The target is the ATP-dependent Clp protease adapter protein ClpS from an unclassified Candidatus Pelagibacter.

Target sequence: MNNLLKLPKNIRKKKINAPKKIALYLLNDDFTSMDFVVKILIMYFNKHNHEAEKLMIKVHTYGKALCGIYSLDIGITKRNAVNKYSRDNSYPLKCISKKI

Starting nanobody, numbered sequentially along the chain: QVQLQESGGGLVQAGGSLRLSCAASGITGSILRMAWYRQTPGKQRERIAIIQSDGSTFYVDSVKGRFTISRDDAKNTMYLQMNSLIPEDTAVYYCNLILDDDLNWDEFWGRGTQVTVSS

Computed backbone of the complex, before any changes:
């Protein structure tokens, strides 16, 4: 019988699997106004007006667009804040995340 | 692996009704959004209705008041009740699913079901 007690290496590694950064995207839905998307990009992703308009067009054209890359805790907080603000304004807009 | 199967399409006379179903299998994670799209030949696919995880729904103006999207979470099935059909509703109808497990998301499509509305 092989003994794993000498080096439980596969078991000890689970605590380091959390991602350091996540990417945030806005997902197109065709029901959220373009002006609201621009507002989100300015307010929550610190984009200038022109860049926000270009990103809004990318969301519309390509189905989603990268809005920023953040540390895990900042990114989750920002994603949740964008989603809450969108619901409070009766828009289906979703901010989604992807680990890096 | 996630699969989506549409059913309920067919031929119907104008003024009639159909109920489309989209059964999802192989679900891993949480359903963020489900949607119905439709496509006529030579045109881009149009998103016509969405239902979100909180039960909220949205419709394009051309179907609002005639179509109702709903879901049965126990069966992982979405429905589209289509009333007062007109020939302009003739299209292939596709279901769409977005899954989210908090840190990752994926999008899935069904193969489509034909709806034909005759005058």
């Amino acid at each position: 019988m092989n003994n794993l007690l000498k080096l439980p290496k596969n078991i000890r590694k689970k605590k380091i699997n959390a991602p350091k950064k996540i990417a945030l995207y806005l997902l197109n839905d065709d029901f959220t106004s373009m002006d609201f998307v621009v507002k989100i990009l300015i307010m929550y992703f610190n984009k200038h007006n022109h860049e926000a308009e270009k990103l809004m067009i990318k969301v519309h054209t390509y189905g989603k667009a990268l809005c920023g890359i953040y540390s895990l805790d900042i990114g989750i907080t920002k994603r949740n804040a964008v989603n809450k603000y969108s619901r409070d304004n009766s828009y289906p807009l979703k901010c989604i995340s992807k680990k890096i | 692996q996630v699969q989506l199967q549409e059913s309920g399409g067919g031929l119907v006379q104008a003024g009639g009704s159909l109920r489309l179903s989209c059964a999802a299998s192989g679900i891993t994670g949480s359903i963020l959004r489900m949607a119905w799209y439709r496509q006529t030949p030579g045109k881009q696919r149009e998103r016509i209705a969405i239902i979100q995880s909180d039960g909220s729904t949205f419709y394009v103006d051309s179907v609002k008041g005639r179509f109702t999207i709903s879901r049965d979470d126990a069966k992982n099935t979405m429905y589209l009740q289509m009333n007062s059909l007109i020939p302009e509703d003739t299209a292939v109808y596709y279901c769409n699913l977005i899954l989210d497990d908090d840190l990752n998301w994926d999008e899935f499509w069904g193969r489509g079901t034909q709806v034909t509305v005759s005058s």

Every structure and binding outcome here is a computer prediction, with nothing measured in the lab.

## Trial 1: F58I

In the starting design, our first baseline, F58 of CDR2 rests against the target's loop residues F31 and P92. Can isoleucine, hydrophobic but not aromatic, do the same job?

Prediction: F58I is predicted to weaken binding, and the baseline stays. The complex cannot be modelled with confidence, so the new contacts are unknown. A flat ring probably covers F31 and P92 better than a small, branched side chain.

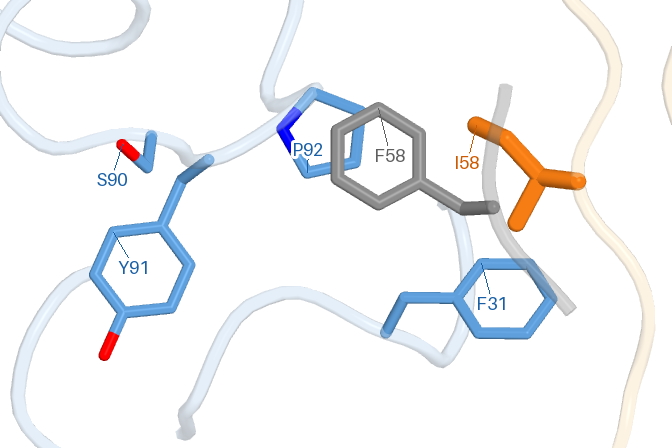
F58I near the target's F31, S90, Y91 and P92, with the old side chain in gray, the new one in orange and target residues in blue. Dashes in these pictures mark polar contacts in a single prediction; only those that persist from model to model count as bonds in the text.

## Trial 2: I50L+Q52R+I98V+N104K

In CDR2, I50 touches the target's F31 and P92, and Q52 touches P92. In CDR3, I98 meets the target's L27, while N104 grazes its S97, K98 and K99. What happens when all four change?

Prediction: This variant is predicted to bind far more weakly and is dropped. No reliable structure emerges. Added positive charge near the target's lysines may hurt, as may altered hydrophobic packing, but no single mutation can be blamed.

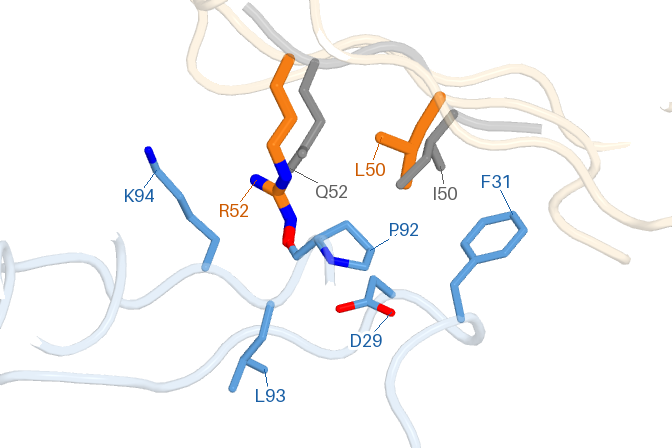
Q52R and I50L near the target's D29, F31, P92 and K94.

## Trial 3: S56R

S56 in CDR2 makes no lasting contact with the target. What does a long, positively charged arginine do here?

Prediction: S56R is predicted to strengthen binding and enters the baseline. R56 lies against the target's helix residue R87 and hydrogen-bonds to the backbone of its Y91, while the binder's Q52 gains a hydrogen bond to the backbone of P92. The extra reach seems to outweigh the cost of placing a positive charge near the target's K94.

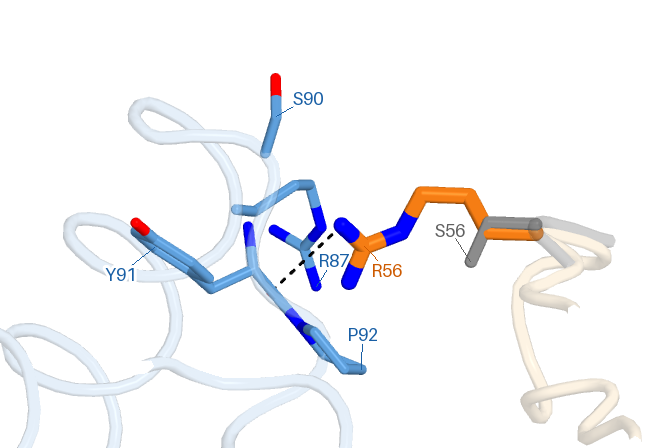
S56R with the target's R87, S90, Y91 and P92.

## Trial 4: R56N

R56 now touches the target's R87 and Y91, with a like charge close by at K94. How does a shorter, neutral asparagine compare?

Prediction: The design is predicted to bind worse, so R56 stays. N56 only brushes R87 and loses the bond to Y91, although the binder's framework residue R47 gains a hydrogen bond to the backbone of the target's N28. Asparagine is probably too short to span the gap.

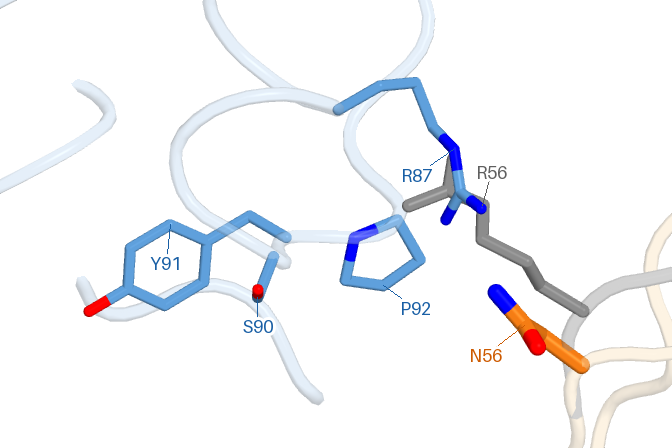
R56N with the target's R87, S90, Y91 and P92.

## Trial 5: D102P

D102 in CDR3 forms a salt bridge with the target's R79 in the starting model, but has no steady contact in the current baseline. What if it becomes proline?

Prediction: With P102, the nanobody is predicted to bind more tightly, and the mutation is kept. The ring sits against the target's R79, and the residue's backbone hydrogen-bonds to the target's S97, though R56 loses its bond to Y91. Proline restricts the backbone and may hold CDR3 in a shape that suits the target's strand.

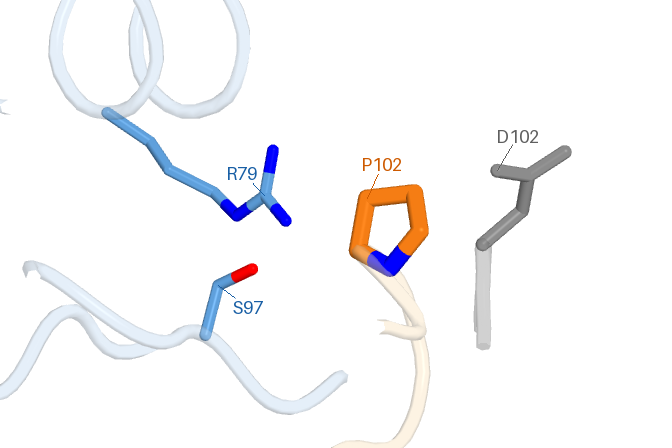
D102P with the target's R79 and S97, the old binder superimposed on the new pose.

## Trial 6: L103T

L103 in CDR3 forms a backbone-to-backbone hydrogen bond with K99 on that target strand. Does the side chain matter when the bond comes from the backbone?

Prediction: L103T is predicted to weaken binding greatly and is set aside. T103 keeps the bond and even packs against K99, so the contacts do not explain the loss. Leucine's larger nonpolar surface may matter in a way they miss.

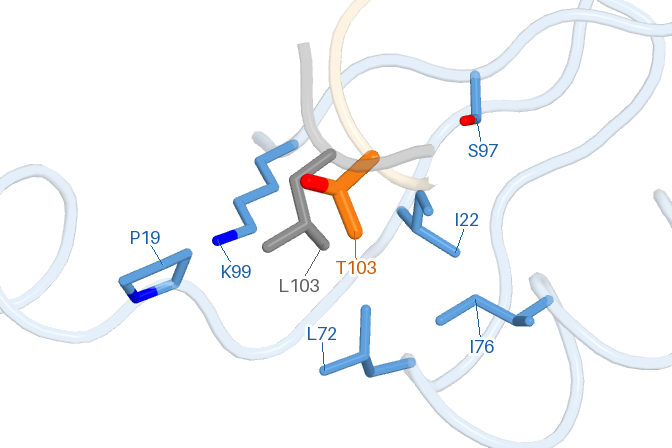
L103T among the target's P19, I22, L72, I76, S97 and K99.

## Trial 7: F58V+Y59L

The binder's F58 covers the target's F31 and P92, and its neighbor Y59 lightly touches F31. Can aliphatic side chains replace both CDR2 rings?

Prediction: The pair is predicted to bind much worse, leaving the baseline unchanged. The model finds no dependable pose. Losing the ring at 58 is a plausible cause, given trial 1, but Y59L may contribute.

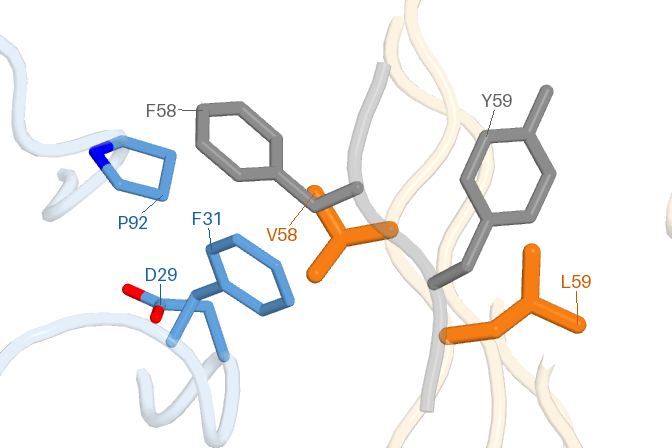
F58V and Y59L near the target's D29, F31 and P92.

## Trial 8: I98L

The binder's I98 packs against L27 on a target strand. Leucine has the same atoms, branched differently, so are the two interchangeable?

Prediction: I98L is predicted to bind more weakly, and isoleucine remains. L98 hardly reaches L27. In this version of CDR3, the shifted branch point seems to loosen the fit.

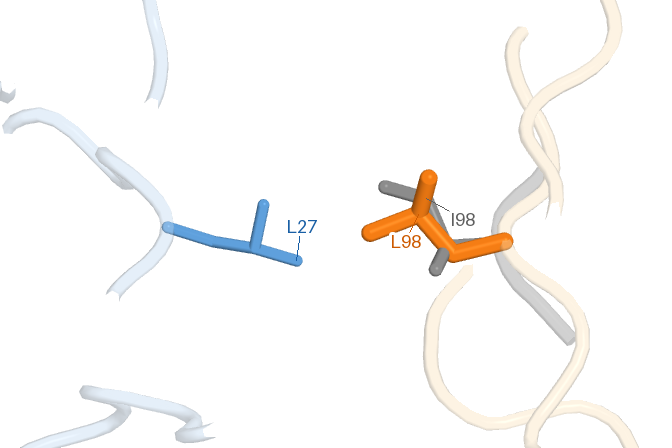
I98L beside the target's L27.

## Trial 9: R33W+F58M

R33 in CDR1 leans on the target's L27 and hydrogen-bonds to the backbone of its N28, while the binder's F58 lies on F31 and P92. How do a bulky tryptophan and a flexible methionine fare?

Prediction: Together they are predicted to weaken binding sharply, and neither is kept. The structure is too uncertain to read. Tryptophan may crowd the interface, and methionine lacks the ring at 58, but their effects cannot be separated.

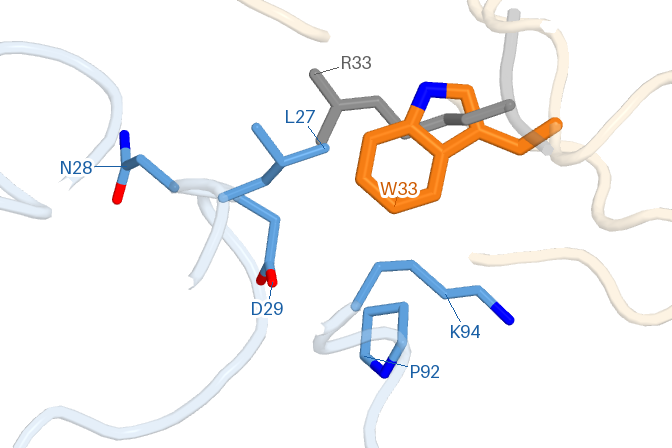
R33W near the target's L27, N28, D29, P92 and K94.

## Trial 10: L32G+L103N

L32 in CDR1 rests on the target's K94, and L103 pairs its backbone with the target's K99. What follows if both leucines go?

Prediction: This design is predicted to bind far worse and is discarded. It yields no trustworthy pose. The result agrees with trial 6, where a polar residue also replaces L103, although L32G removes packing and adds flexibility at the same time.

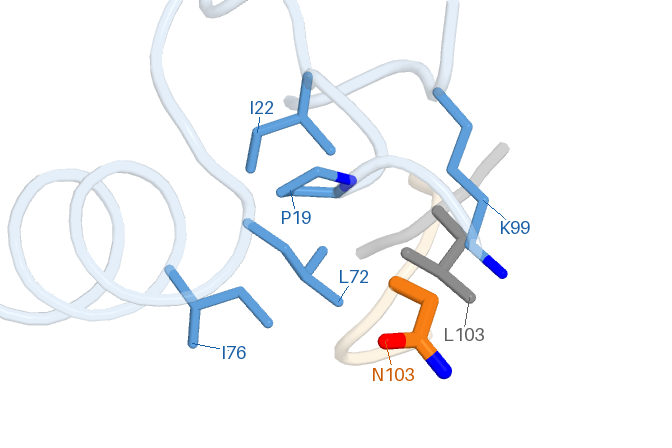
L103N among the target's P19, I22, L72, I76 and K99.

## Trial 11: I50Y+D54Y+F58Y+P102E

The binder's I50 and F58 share the target's F31 and P92, D54 in CDR2 skims R87, and P102 contacts R79 and S97. What do three tyrosines and a glutamate make of these sites?

Prediction: The combination is predicted to bind much more weakly, so the baseline holds. Y50 hydrogen-bonds to the target's D29 and D30, and Y58 packs on D30 and F31, but both leave P92. Y54 makes no stable contact, and E102 keeps only a backbone bond to R79. The binder's L103 gains the target's I76 and S97, while R33 loses L27 and N28. The binder appears to shift, with the new contacts failing to repay the old.

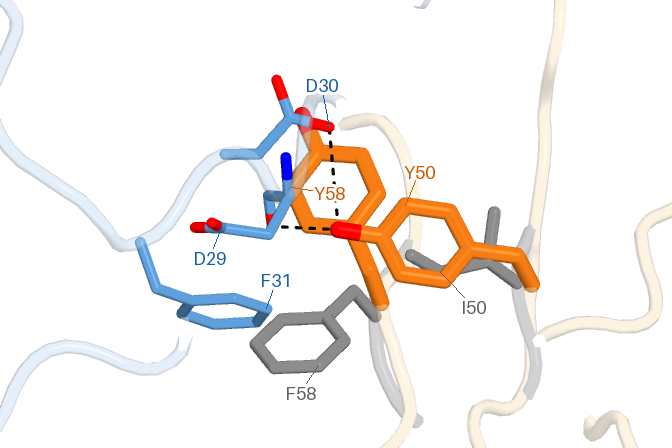
I50Y and F58Y with the target's D29, D30 and F31, the old binder superimposed on the new pose.

## Trial 12: I31G+Q52T+I98L+L99D

The binder's I31 in CDR1 and L99 in CDR3 have no steady target contacts. Q52 packs on the target's P92 and bonds to its backbone, and I98 meets L27. What is the net effect of changing all four?

Prediction: The set is predicted to strengthen binding and becomes the baseline. L98 now touches the target's L27, K94 and I96, while T52 only grazes P92, and G31 and D99 make no lasting contact. The binder's D100 engages the target's R79 and K94, R56 regains Y91, and L32 and R33 lose their contacts. Since I98L alone is predicted to weaken binding, its companions probably matter, perhaps by reshaping the loops or adding negative charge opposite a basic surface.

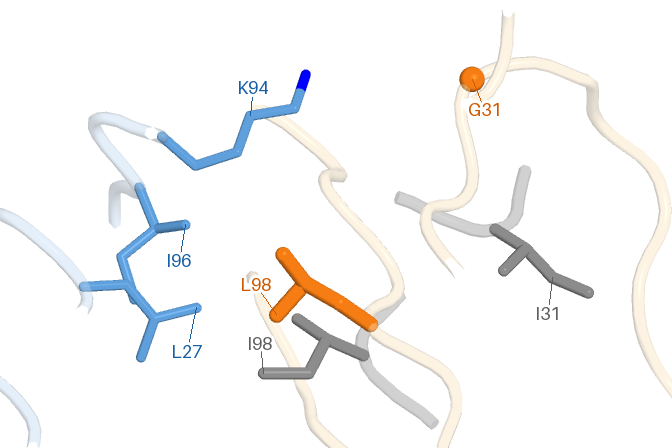
I98L and I31G with the target's L27, K94 and I96.

## Trial 13: N104D

N104 in CDR3 sits at the fringe of the target's S97 and K98. What does a negative charge do beside that lysine?

Prediction: Predicted binding is about the same, and N104 stays. D104 does form a salt bridge with K98. An exposed ion pair may earn little more than it costs to displace the surrounding water.

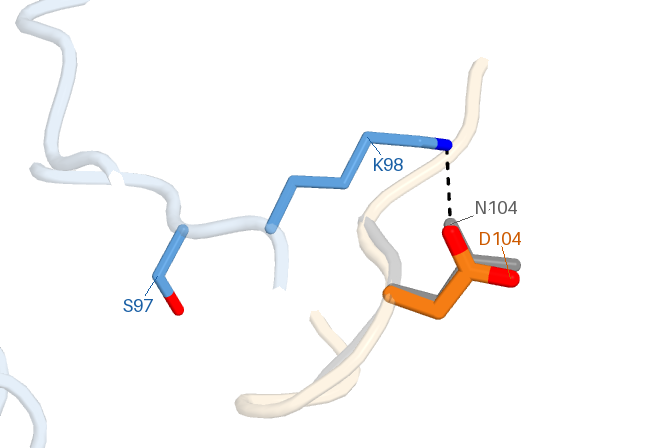
N104D with the target's S97 and K98.

## Trial 14: N104Q

The binder's N104 still only skims the target's S97 and K98. Does a longer neutral amide make a difference?

Prediction: N104Q leaves predicted binding essentially unchanged and is not adopted. Q104 packs against K98, but this edge position seems to contribute little with either mutation.

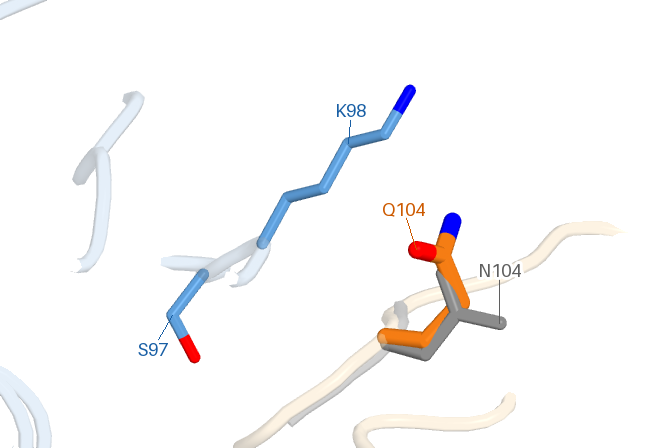
N104Q with the target's S97 and K98.

## Trial 15: G29I+L98I

G29 in CDR1 has no steady target contact, while the binder's L98 touches the target's L27, K94 and I96. What happens with isoleucine at both positions?

Prediction: The nanobody is predicted to bind better, and both mutations carry forward. I29 makes no stable contact, I98 packs on L27 alone, and the binder's D100 stops packing on K94, so the contacts do not account for the gain. A preference for isoleucine at 98 would fit trial 8, but G29I may also stiffen CDR1.

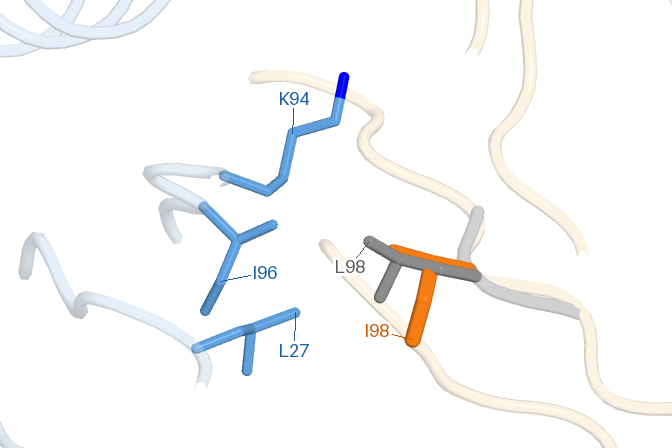
L98I with the target's L27, K94 and I96.

## Trial 16: F58Y+Y59G

The binder's F58 lies on the target's F31 and P92, with Y59 just brushing F31. What if one gains a hydroxyl and the other loses its side chain?

Prediction: Binding is predicted to stay much as it is, and the baseline is retained. Y58 keeps the packing and adds a hydrogen bond to the backbone of the target's S90, while G59 still grazes F31. The binder's R56 moves its backbone partner from Y91 to R87. This suggests that the ring at 58 matters more than the one at 59, and that F58Y alone need not explain trial 11.

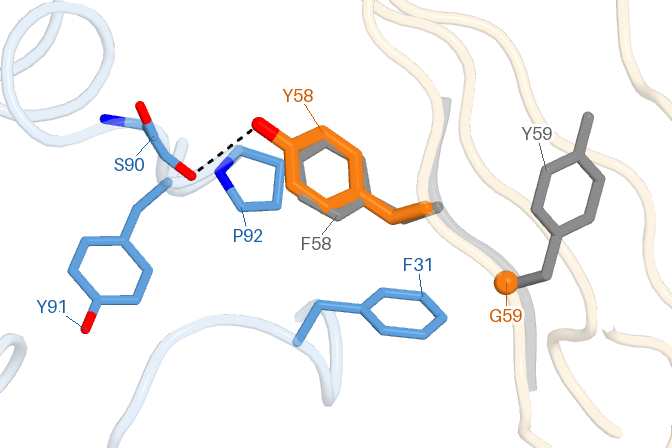
F58Y and Y59G with the target's F31, S90, Y91 and P92.

## Trial 17: W105F

W105 in CDR3 spreads across the target's K64, I96, S97 and K98, and pairs its backbone with S97. Is a smaller aromatic ring enough?

Prediction: W105F is predicted to weaken binding, so tryptophan stays. F105 touches only L27 and I96, the backbone bond disappears, and the binder's I98 loses L27. The broad indole probably spans these strands in a way phenylalanine cannot.

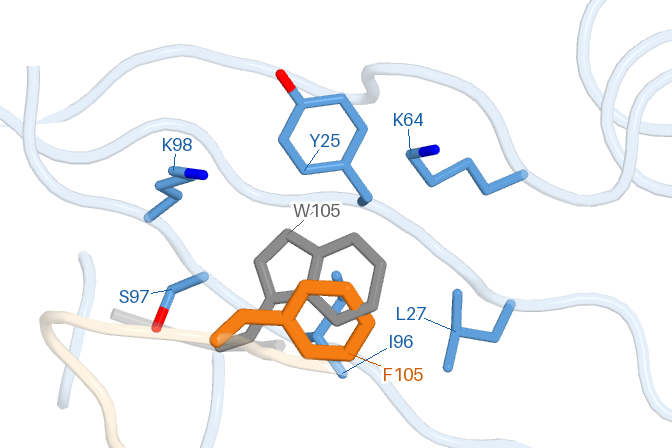
W105F among the target's Y25, L27, K64, I96, S97 and K98.

## Trial 18: D54N

The binder's D54 makes only glancing contact with the target's R87. Does its charge matter?

Prediction: No clear change in binding is predicted, and D54 remains. N54 packs on R87, and the binder's R56 and F58 gain the target's S90 and Y91, respectively. However, R56 loses its bond to Y91, and the binder's D100 loses a salt bridge with R79. The gains and losses appear to cancel.

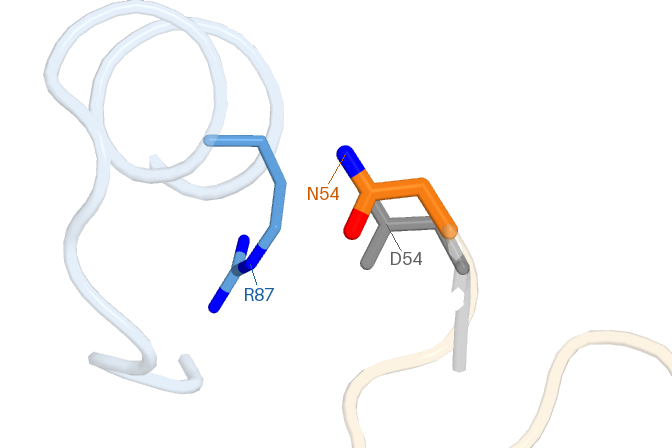
D54N beside the target's R87.

## Trial 19: R56Q

The binder's R56 packs on the target's R87 and hydrogen-bonds to the backbone of Y91. How does glutamine, neutral and one carbon longer than asparagine, compare?

Prediction: R56Q is predicted to bind more tightly and joins the baseline. Q56 hydrogen-bonds to the backbone of R87, and the binder's T52 and D54 now pack against that arginine. Its I50 trades the target's D29 for P92. Glutamine probably supplies the reach that serine and asparagine lack, without bringing positive charge to a basic patch.

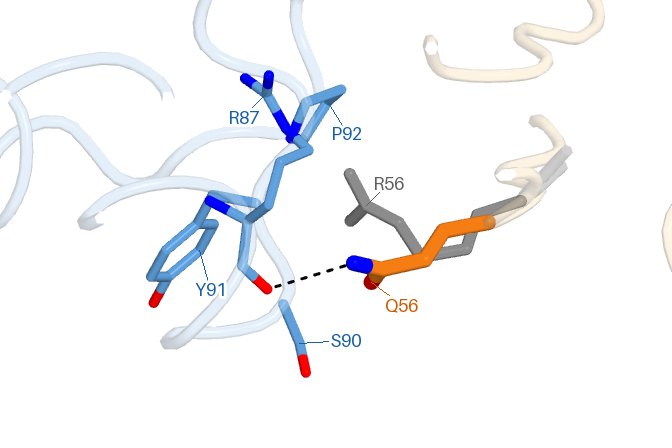
R56Q with the target's R87, S90, Y91 and P92.

## The final design

The best design overall carries G29I+I31G+Q52T+S56Q+L99D+D102P, with position 98 back at its original isoleucine. It is predicted to bind far more tightly than the starting nanobody, and its interface is modelled with confidence.

Final sequence: QVQLQESGGGLVQAGGSLRLSCAASGITISGLRMAWYRQTPGKQRERIAIITSDGQTFYVDSVKGRFTISRDDAKNTMYLQMNSLIPEDTAVYYCNLIDDDPLNWDEFWGRGTQVTVSS

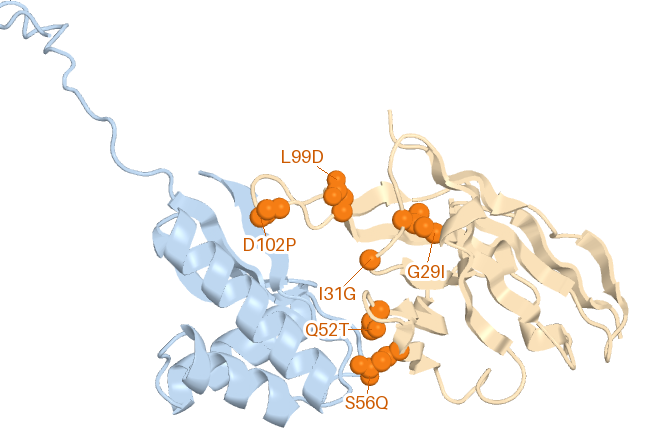
The whole final complex, with the target in pale blue, the binder in pale orange and side chains that differ from the start as orange spheres.

## What this target wants from a binder

On the target's loops, the predictions favor hydrophobic cover for F31 and P92: an aromatic ring at binder position 58, supported by I50 and, on F31, by framework residue V60. Beside the target's R87, they favor a polar side chain at 56 with enough reach, with neutral glutamine the best of those tried. The binder's R47 bonds to the backbone of N28 and D29 and forms a salt bridge with D30, though it is never varied.

Along the target's strands, the predictions favor a CDR3 that hydrogen-bonds through its backbone to S97 and K99. That loop carries proline at 102 against the target's I76 and R79, leucine at 103, tryptophan at 105 and isoleucine at 98 against L27. Its D100, also never varied, forms a salt bridge with the target's K94. The mutations kept at 29, 31, 52 and 99 arrive in groups, so their individual worth is unknown.

The predictions argue against losing the ring at 58, putting a short side chain at 56, placing a small polar residue at 103 or shrinking W105. Extra contacts at 54 and 104 bring no clear predicted gain, so a new contact alone is weak evidence of a better design.